# Fitting a nanobody to a ribbon-helix-helix protein

The target is a ribbon-helix-helix domain-containing protein from Alphaproteobacteria.

Target sequence: MTYLHTSTLAPDHLHGGSPRPNPASTGRRLKRNVCVGNRRTTIVLEAYVWDCIDSMLSRENVTLDAFCNMVETARRHSSMASSARLVVLAYFRLL

The site is a mostly helical surface, rich in nonpolar side chains but with several charged ones. The binder is a nanobody that meets it through three loops, CDR1, CDR2 and CDR3.

Starting nanobody: QVQLVESGGGLVQPGGSLRLSCAASGSGSFIFEMGWYRQAPGEQRESVASMNFFFTTHYADSVKGRFTISRDNAKNTVALQMNSLKPEDTAVYYCHALAFYLGRPKDYWGQGTQVTVSS

Structure prediction before any mutation:
């Protein structure tokens, strides 16, 4: 009768520990459709990478489509997503 | 790998002009930024001018209004037009590139070209 009281401590107590940021929300992958040349394509990147790209494009006054065309022209064997990630990392490294 | 070759240095009188050129060659590389550094005897190497992936330029304060950087992406070349040269511009000038090789950013340097401004 009362012993079920003590054996039911398992559920819903995880938030009793120290609060942690939820890194999954910043690492969530998001897609955006872009035009590269005359073709439409989809780029999938983490939300925090998109935030960095948006910041970079705002500072440079460049549209996402224009940026992606620059990346397409410059990339070799790497994907659009991988190449875009490297450009934004290099951009903020050099500030 | 990227190889950078400078040209166009030399001896010039104060107030004169020179144009430096740098050609980038190599395979498997994606060049994000090109620019110029210089080093006078007994000094540390310093940035002179650069142009990033978006053609945005940066100049050292000491050269603003006198030097102009330009870039030809089709040929992967960068040039530095140096006008109104002063004795304090005397240095070895190095071409620099930041490029991605095998997905990693890497700095590349030319061999240097001497610029001497003297009466």
């Amino acid at each position: 009768m009362t012993y079920l009281h003590t054996s039911t401590l398992a559920p819903d107590h995880l938030h009793g520990g120290s609060p942690r940021p939820n890194p999954a929300s910043t690492g969530r992958r998001l897609k955006r459709n872009v035009c590269v040349g005359n073709r439409r394509t989809t780029i999938v990147l983490e939300a925090y990478v998109w935030d960095c790209i948006d910041s970079m494009l705002s500072r440079e006054n460049v549209t996402l489509d224009a940026f992606c065309n620059m990346v397409e022209t410059a990339r070799r064997h790497s994907s659009m997503a991988s190449s875009a990630r490297l450009v934004v990392l290099a951009y903020f490294r050099l500030l | 790998q990227v190889q950078l070759v400078e040209s166009g240095g030399g001896l010039v009188q104060p107030g004169g002009s020179l144009r430096l050129s740098c050609a980038a060659s190599g395979s498997g590389s994606f060049i994000f930024e090109m620019g110029w550094y210089r080093q006078a005897p007994g000094e540390q190497r310093e940035s002179v001018a650069s142009m990033n992936f978006f053609f945005t330029t940066h100049y050292a304060d000491s050269v603003k209004g006198r030097f102009t950087i330009s870039r030809d992406n089709a040929k992967n070349t960068v040039a530095l037009q140096m006008n109104s040269l002063k004795p304090e511009d005397t240095a070895v000038y190095y071409c620099h590139a930041l490029a991605f090789y095998l997905g990693r950013p890497k700095d590349y340097w030319g061999q240097g070209t001497q610029v001497t401004v003297s009466s």

Residues are numbered sequentially along each chain, without an antibody numbering scheme. All structures and binding effects here are computed, not measured, and may be mistaken. Each candidate is made from and compared with the reference, the best design up to that point.

## 1. F30L

Binder F30 in CDR1 rests against target A74 and V87. What happens when leucine takes its place?

Predicted affinity is about the same, so F30 stays. L30 keeps both contacts and adds target S83, suggesting that this patch accepts a nonpolar side chain with or without a ring.

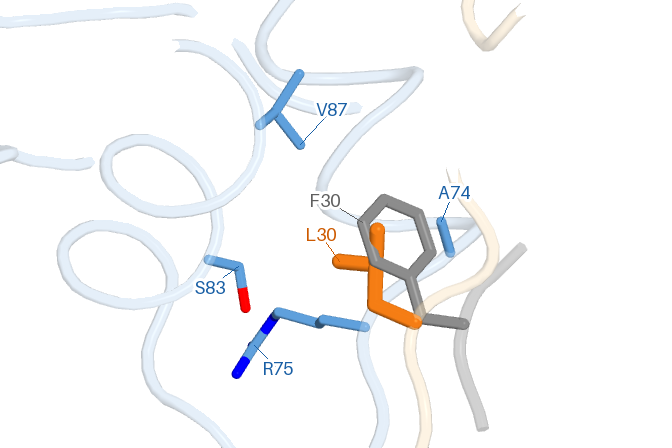
F30L is shown with target A74, R75, S83 and V87, with the old side chain gray, the new one orange and target residues blue. Only one of the repeated predictions is pictured each time, with dashes for its possible hydrogen bonds; the text follows the consensus of the predictions, so the two can differ.

## 2. G28Y

Binder G28 in CDR1 has no lasting contact with the target. What does a tyrosine do here?

The predicted effect is neutral, and the reference stands. Y28 lies against target R76 and hydrogen-bonds to it. Meanwhile, binder F30 trades target A74 for L86, and binder F100 loses L86, so gains and losses may cancel.

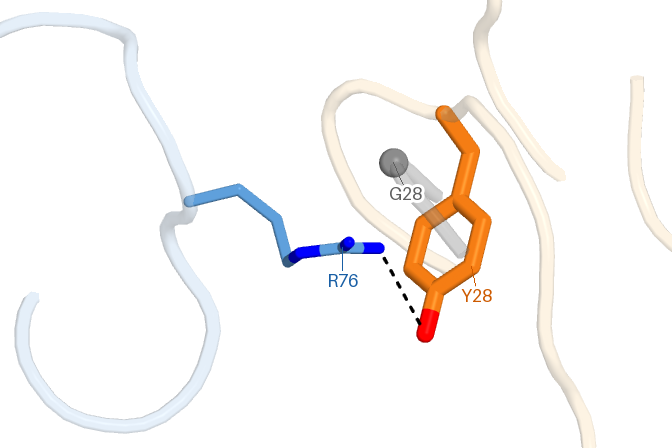
G28Y is shown beside target R76.

## 3. S29H and F100Y

Binder S29 in CDR1 grazes target R76, while F100 in CDR3 sits against target L86 and A90. How does a candidate with histidine and tyrosine at these respective positions fare?

The pair is computed to be unfavorable and is dropped. No reliable bound arrangement emerges. Tyrosine's hydroxyl may suit the nonpolar patch poorly, but the effects of the two replacements cannot be separated.

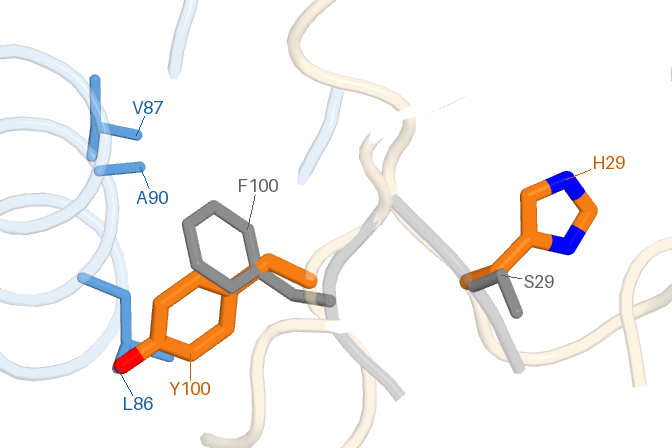
The F100Y and S29H candidate is overlaid on the earlier pose, with target L86, V87 and A90.

## 4. T56S

Binder T56 in CDR2 hydrogen-bonds to target E60. What follows if it becomes serine, which has a methyl group less?

Little change in binding is expected, and threonine remains. S56 makes the same hydrogen bond, which suggests that the methyl group contributes little.

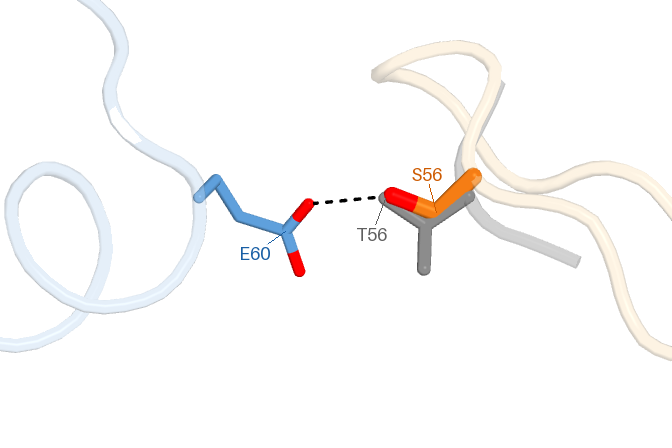
T56S appears with target E60.

## 5. N52Y and F100L

Binder N52 in CDR2 lightly brushes target E60 and Y91, and binder F100 covers target L86 and A90. What comes of tyrosine at 52 together with leucine at 100?

Predicted affinity is far lower, and neither is kept. The candidate cannot be placed on the target with confidence. Tyrosine might crowd the interface, or leucine might cover less of it, but the cause is unresolved.

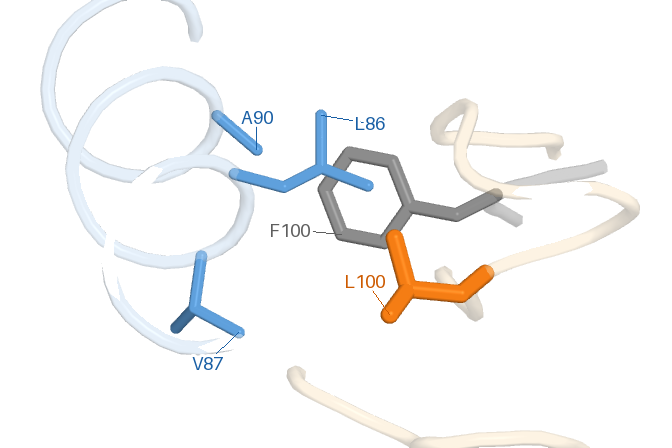
F100L is drawn with target L86, V87 and A90.

## 6. T56I

Isoleucine branches like threonine but is entirely nonpolar. How does it serve in place of binder T56, the hydrogen-bond partner of target E60?

It is expected to hurt greatly, so T56 stays. There is no dependable model of the complex. Since serine is tolerated, the likely problem is the loss of the hydroxyl that pairs with E60's carboxylate.

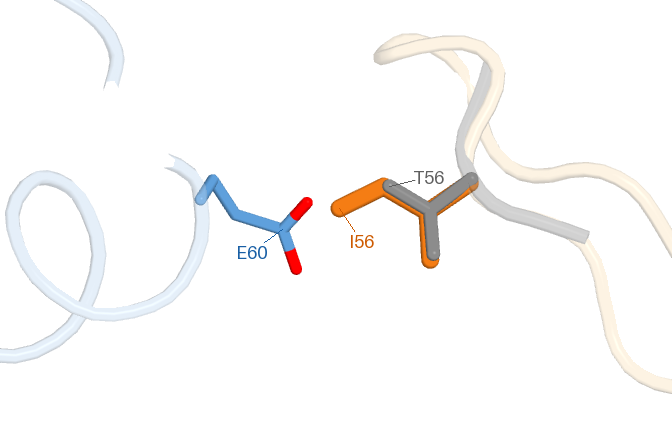
T56I is superimposed on the earlier pose beside target E60.

## 7. F53D

Binder F53 in CDR2 nestles among target F67, M70, V71, A74 and V87. What is the effect of aspartate here?

The predicted effect is strongly negative, and F53 is retained. The candidate's placement on the target is uncertain. A short, charged side chain probably leaves this hydrophobic pocket unfilled and is costly to take out of water.

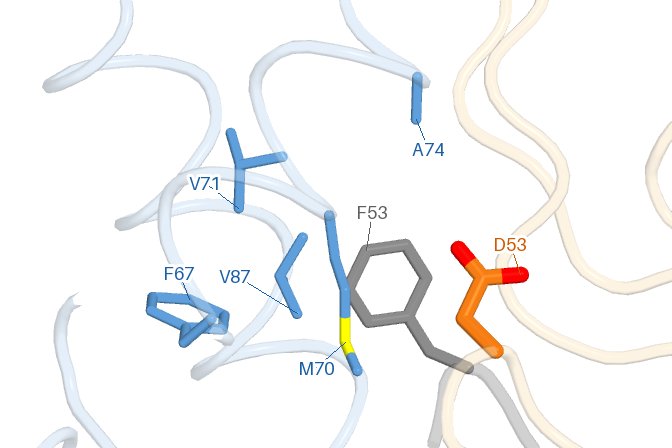
F53D is overlaid on the earlier pose among target F67, M70, V71, A74 and V87.

## 8. S29L and F32M

In CDR1, binder S29 skims target R76, and binder F32 presses on target V87, A90, Y91 and L94. What if they become leucine and methionine, respectively?

The pair is computed to be roughly neutral and is not adopted. L29 finds no stable contact, while M32 keeps only target V87 and A90. The ring's longer reach may be dispensable, unless the two replacements offset each other.

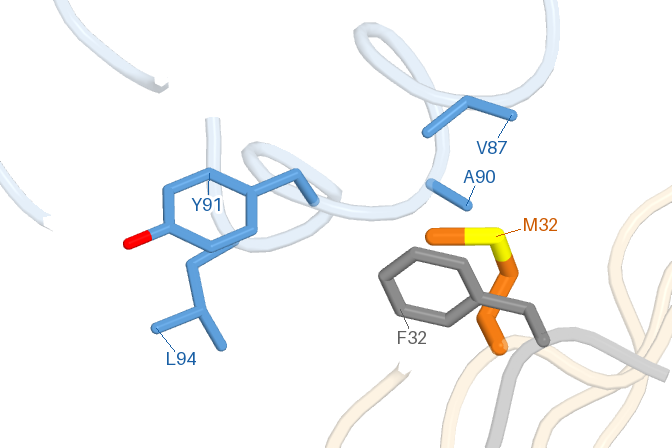
F32M is shown with target V87, A90, Y91 and L94.

## 9. G28Q

Binder G28 still has no regular partner on the target. How does the long, polar side chain of glutamine compare?

Predicted affinity hardly moves, leaving glycine in place. Q28 only brushes target R76, and binder N52 gains a hydrogen bond to target E60. With tyrosine also neutral, position 28 appears permissive.

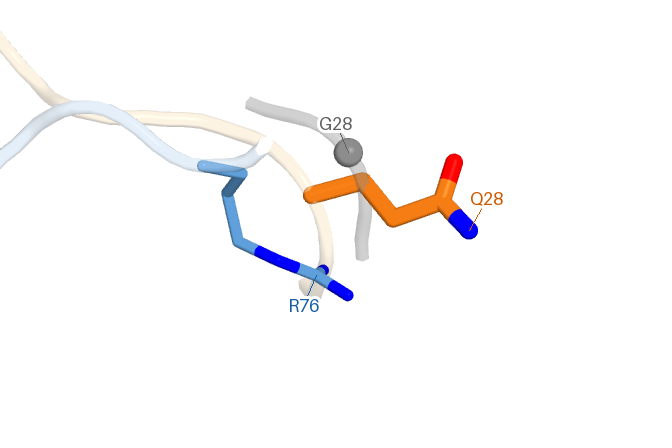
G28Q appears beside target R76.

## 10. S29L and H58K

Binder S29 has marginal contact with target R76, and binder H58 in CDR2 has no persistent contact. What do leucine at 29 and lysine at 58 do together?

They are expected to help, and this candidate becomes the reference. L29 grazes target A74 and R76, K58 has no steady partner, and binder F54 gains contact with target L57. The benefit may be indirect, and neither replacement can be credited alone.

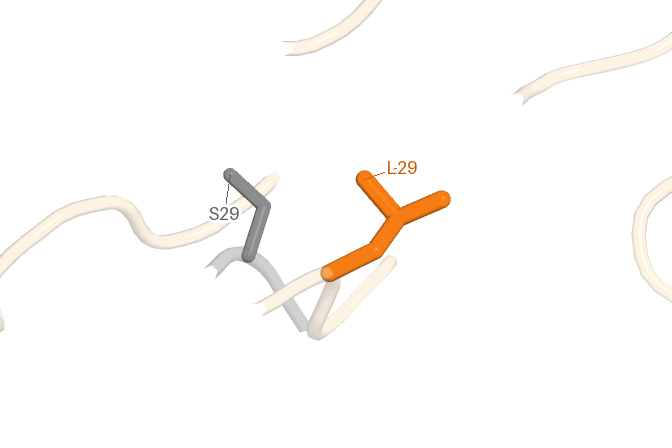
S29L is shown with no target residue near enough to draw.

## 11. E33N

Binder E33 in CDR1 just reaches target L94. What happens with the shorter, uncharged asparagine?

Predicted affinity is higher, so N33 is carried forward. It settles against target L94, while target A90 gains contact with binder L98 and loses it with binder F100. A compact, neutral amide probably fits beside the target's leucine more easily than a carboxylate does.

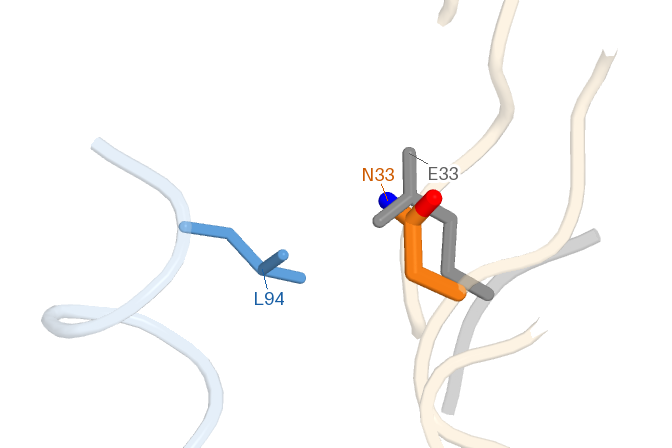
E33N is drawn with target L94.

## 12. F32L

In the current reference, binder F32 lies against target L86, V87 and A90. How does leucine fare there?

The replacement is computed to be favorable and joins the reference. L32 touches the same residues, so the contacts alone do not explain the gain. A smaller nonpolar side chain may fit with less strain.

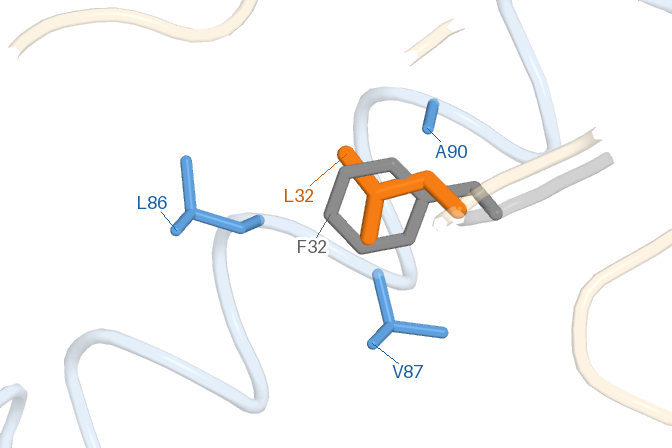
F32L appears with target L86, V87 and A90.

## 13. L29F and N33E

Binder L29 skims target R76, and binder N33 rests on target L94. What results from phenylalanine at 29 with glutamate at 33?

The predicted effect is large and negative, so the reference holds. F29 still only skims R76, and E33 scarcely reaches L94. Binder F30, L98 and P105 lose target S83, A90 and L86, respectively. Candidate 11 suggests that glutamate is partly responsible, though F29 may contribute.

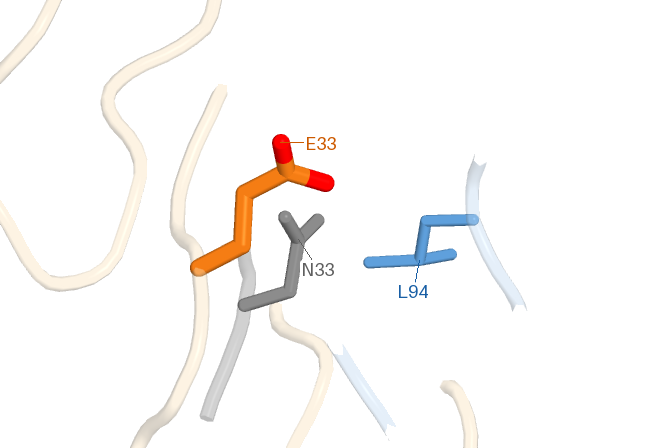
N33E is shown beside target L94.

## 14. N52K

Binder N52 now hydrogen-bonds to target E60. What does a positively charged lysine do near this acidic residue?

It is computed to be highly unfavorable and is discarded. Instead of pairing with E60, K52 hydrogen-bonds to the backbone of target Y91 and lies along Y91 and L94. The nanobody shifts: its F30 leaves target S83 and gains M70 and V71, its F53 trades target M70 for M56, and its L32 loses target A90. Lysine is probably too long for the space asparagine occupies.

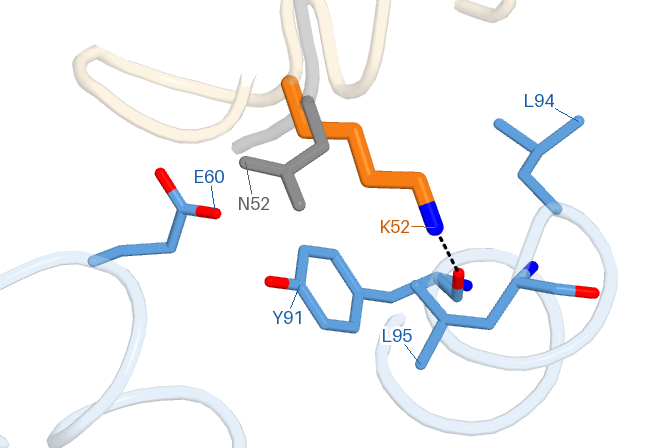
N52K is shown with target E60, Y91, L94 and L95, with the old binder overlaid on the new pose.

## 15. L98E

Binder L98 in CDR3 contacts target A90 and L94, close to target R93. How does glutamate compare?

Predicted affinity is lower, and L98 stays. E98 forms a salt bridge with R93, but binder D107 loses its own. Binder N33 and P105 also lose target L94 and L86, respectively, although binder F100 regains A90. The candidate seems to give up nonpolar packing merely to exchange one salt bridge for another.

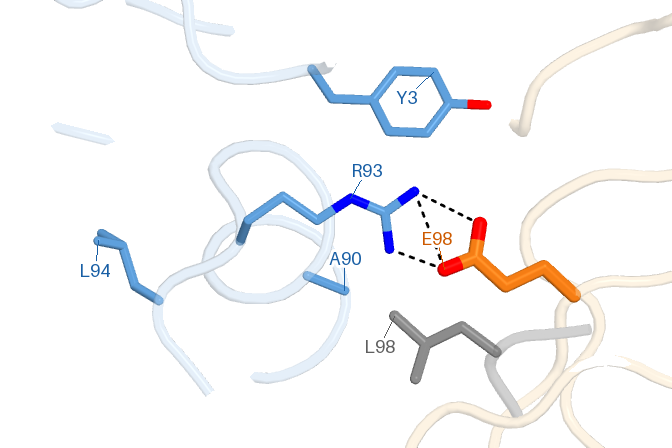
L98E is drawn with target Y3, A90, R93 and L94.

## 16. P105L

Binder P105 in CDR3 leans on target L86. What follows when proline gives way to leucine?

The predicted effect is positive, and L105 enters the reference. It keeps the L86 contact, while binder F30 exchanges target S83 for L86 and binder F55 gains target M70. Leucine's longer side chain or freer backbone may let the loops settle more snugly.

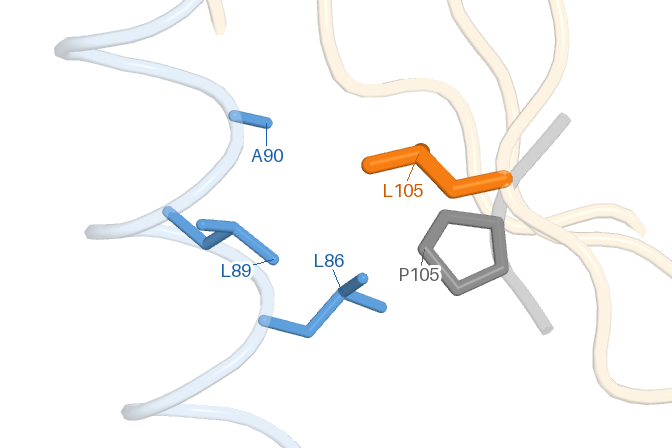
P105L appears with target L86, L89 and A90.

## 17. T56M

Binder T56 continues to hydrogen-bond to target E60. What happens with a flexible, unbranched methionine?

This is expected to hurt, so threonine is kept. Methionine makes only glancing contact with E60, without the hydrogen bond. Together with the serine and isoleucine candidates, this points to the hydroxyl as the useful feature.

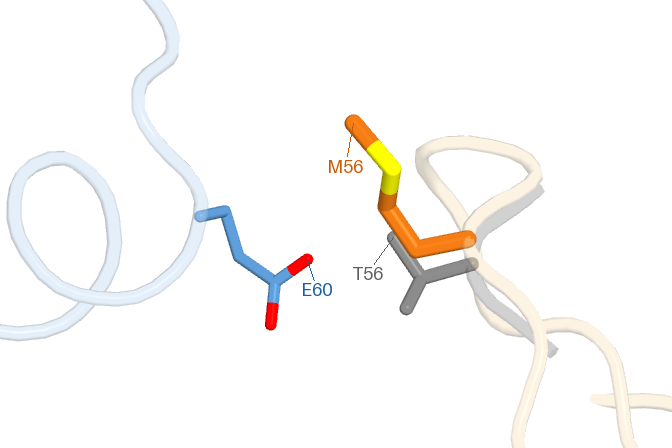
T56M is shown beside target E60.

## 18. N33I

Binder N33 sits against target L94. How does nonpolar isoleucine do next to that leucine?

Predicted affinity is much lower, and N33 remains. I33 makes no sustained target contact. Binder F30 and F54 lose target L86 and L57, respectively, and binder N52 loses its hydrogen bond to target E60. Removing glutamate's charge thus seems insufficient here, and asparagine's shape or polarity probably matters too.

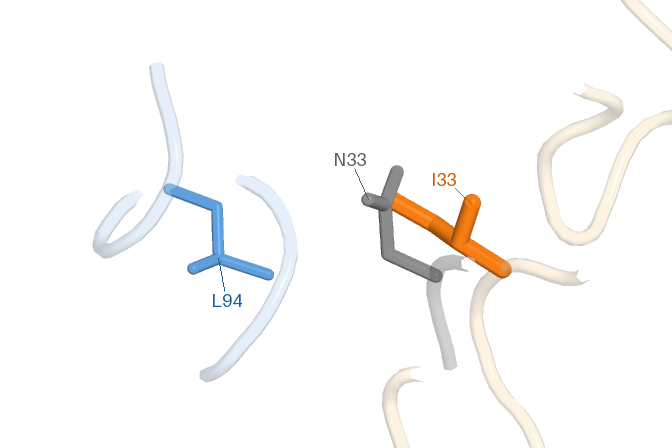
N33I is drawn with target L94.

## The resulting design

The best design overall is candidate 16, which carries S29L, F32L, E33N, H58K and P105L. Its predicted affinity is far higher than that of the starting nanobody, and its interface is modelled with confidence.

Final nanobody: QVQLVESGGGLVQPGGSLRLSCAASGSGLFILNMGWYRQAPGEQRESVASMNFFFTTKYADSVKGRFTISRDNAKNTVALQMNSLKPEDTAVYYCHALAFYLGRLKDYWGQGTQVTVSS

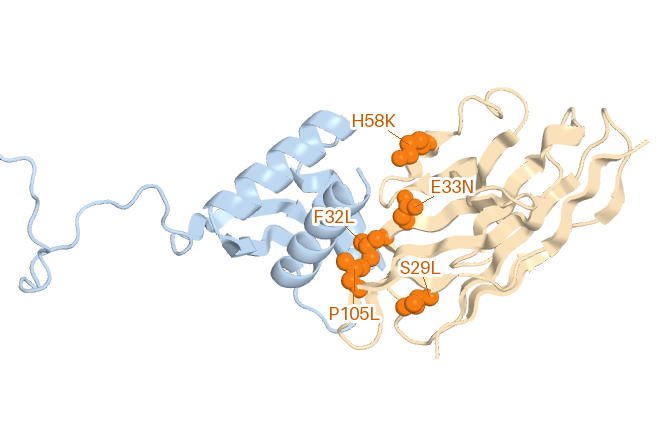
The final complex shows the target in pale blue and the binder in pale orange, with side chains that differ from the start as orange spheres.

## What this target wants from a binder

The predictions favor a broad hydrophobic interface built around CDR2's aromatic rings. Binder F53 sits among target F67, M70, V71, A74 and V87. Binder F54 spans target M56, L57, E60, V62, F67, M70 and Y91, and binder F55 adds to the cover on M70, though neither of these two is varied.

Nonpolar side chains also suit the stretch from target L86 to L94. On the binder, leucine is favored at 32, 98 and 105, phenylalanine or leucine serves at 30, and F100 rests on target L86. Binder position 33 is an exception, with asparagine preferred over both glutamate and isoleucine.

For polar contacts, the predictions favor a small hydroxyl side chain at binder position 56 and a short amide at 52, both hydrogen-bonding to target E60. Binder D107 supplies the modelled salt bridge to target R93.

They argue against acidic residues at binder positions 33, 53 and 98, lysine at 52, and losing the hydroxyl at 56. Reaching toward target R76 from binder position 28 brings no predicted gain, and a new contact is expected to help only if it outweighs those it displaces.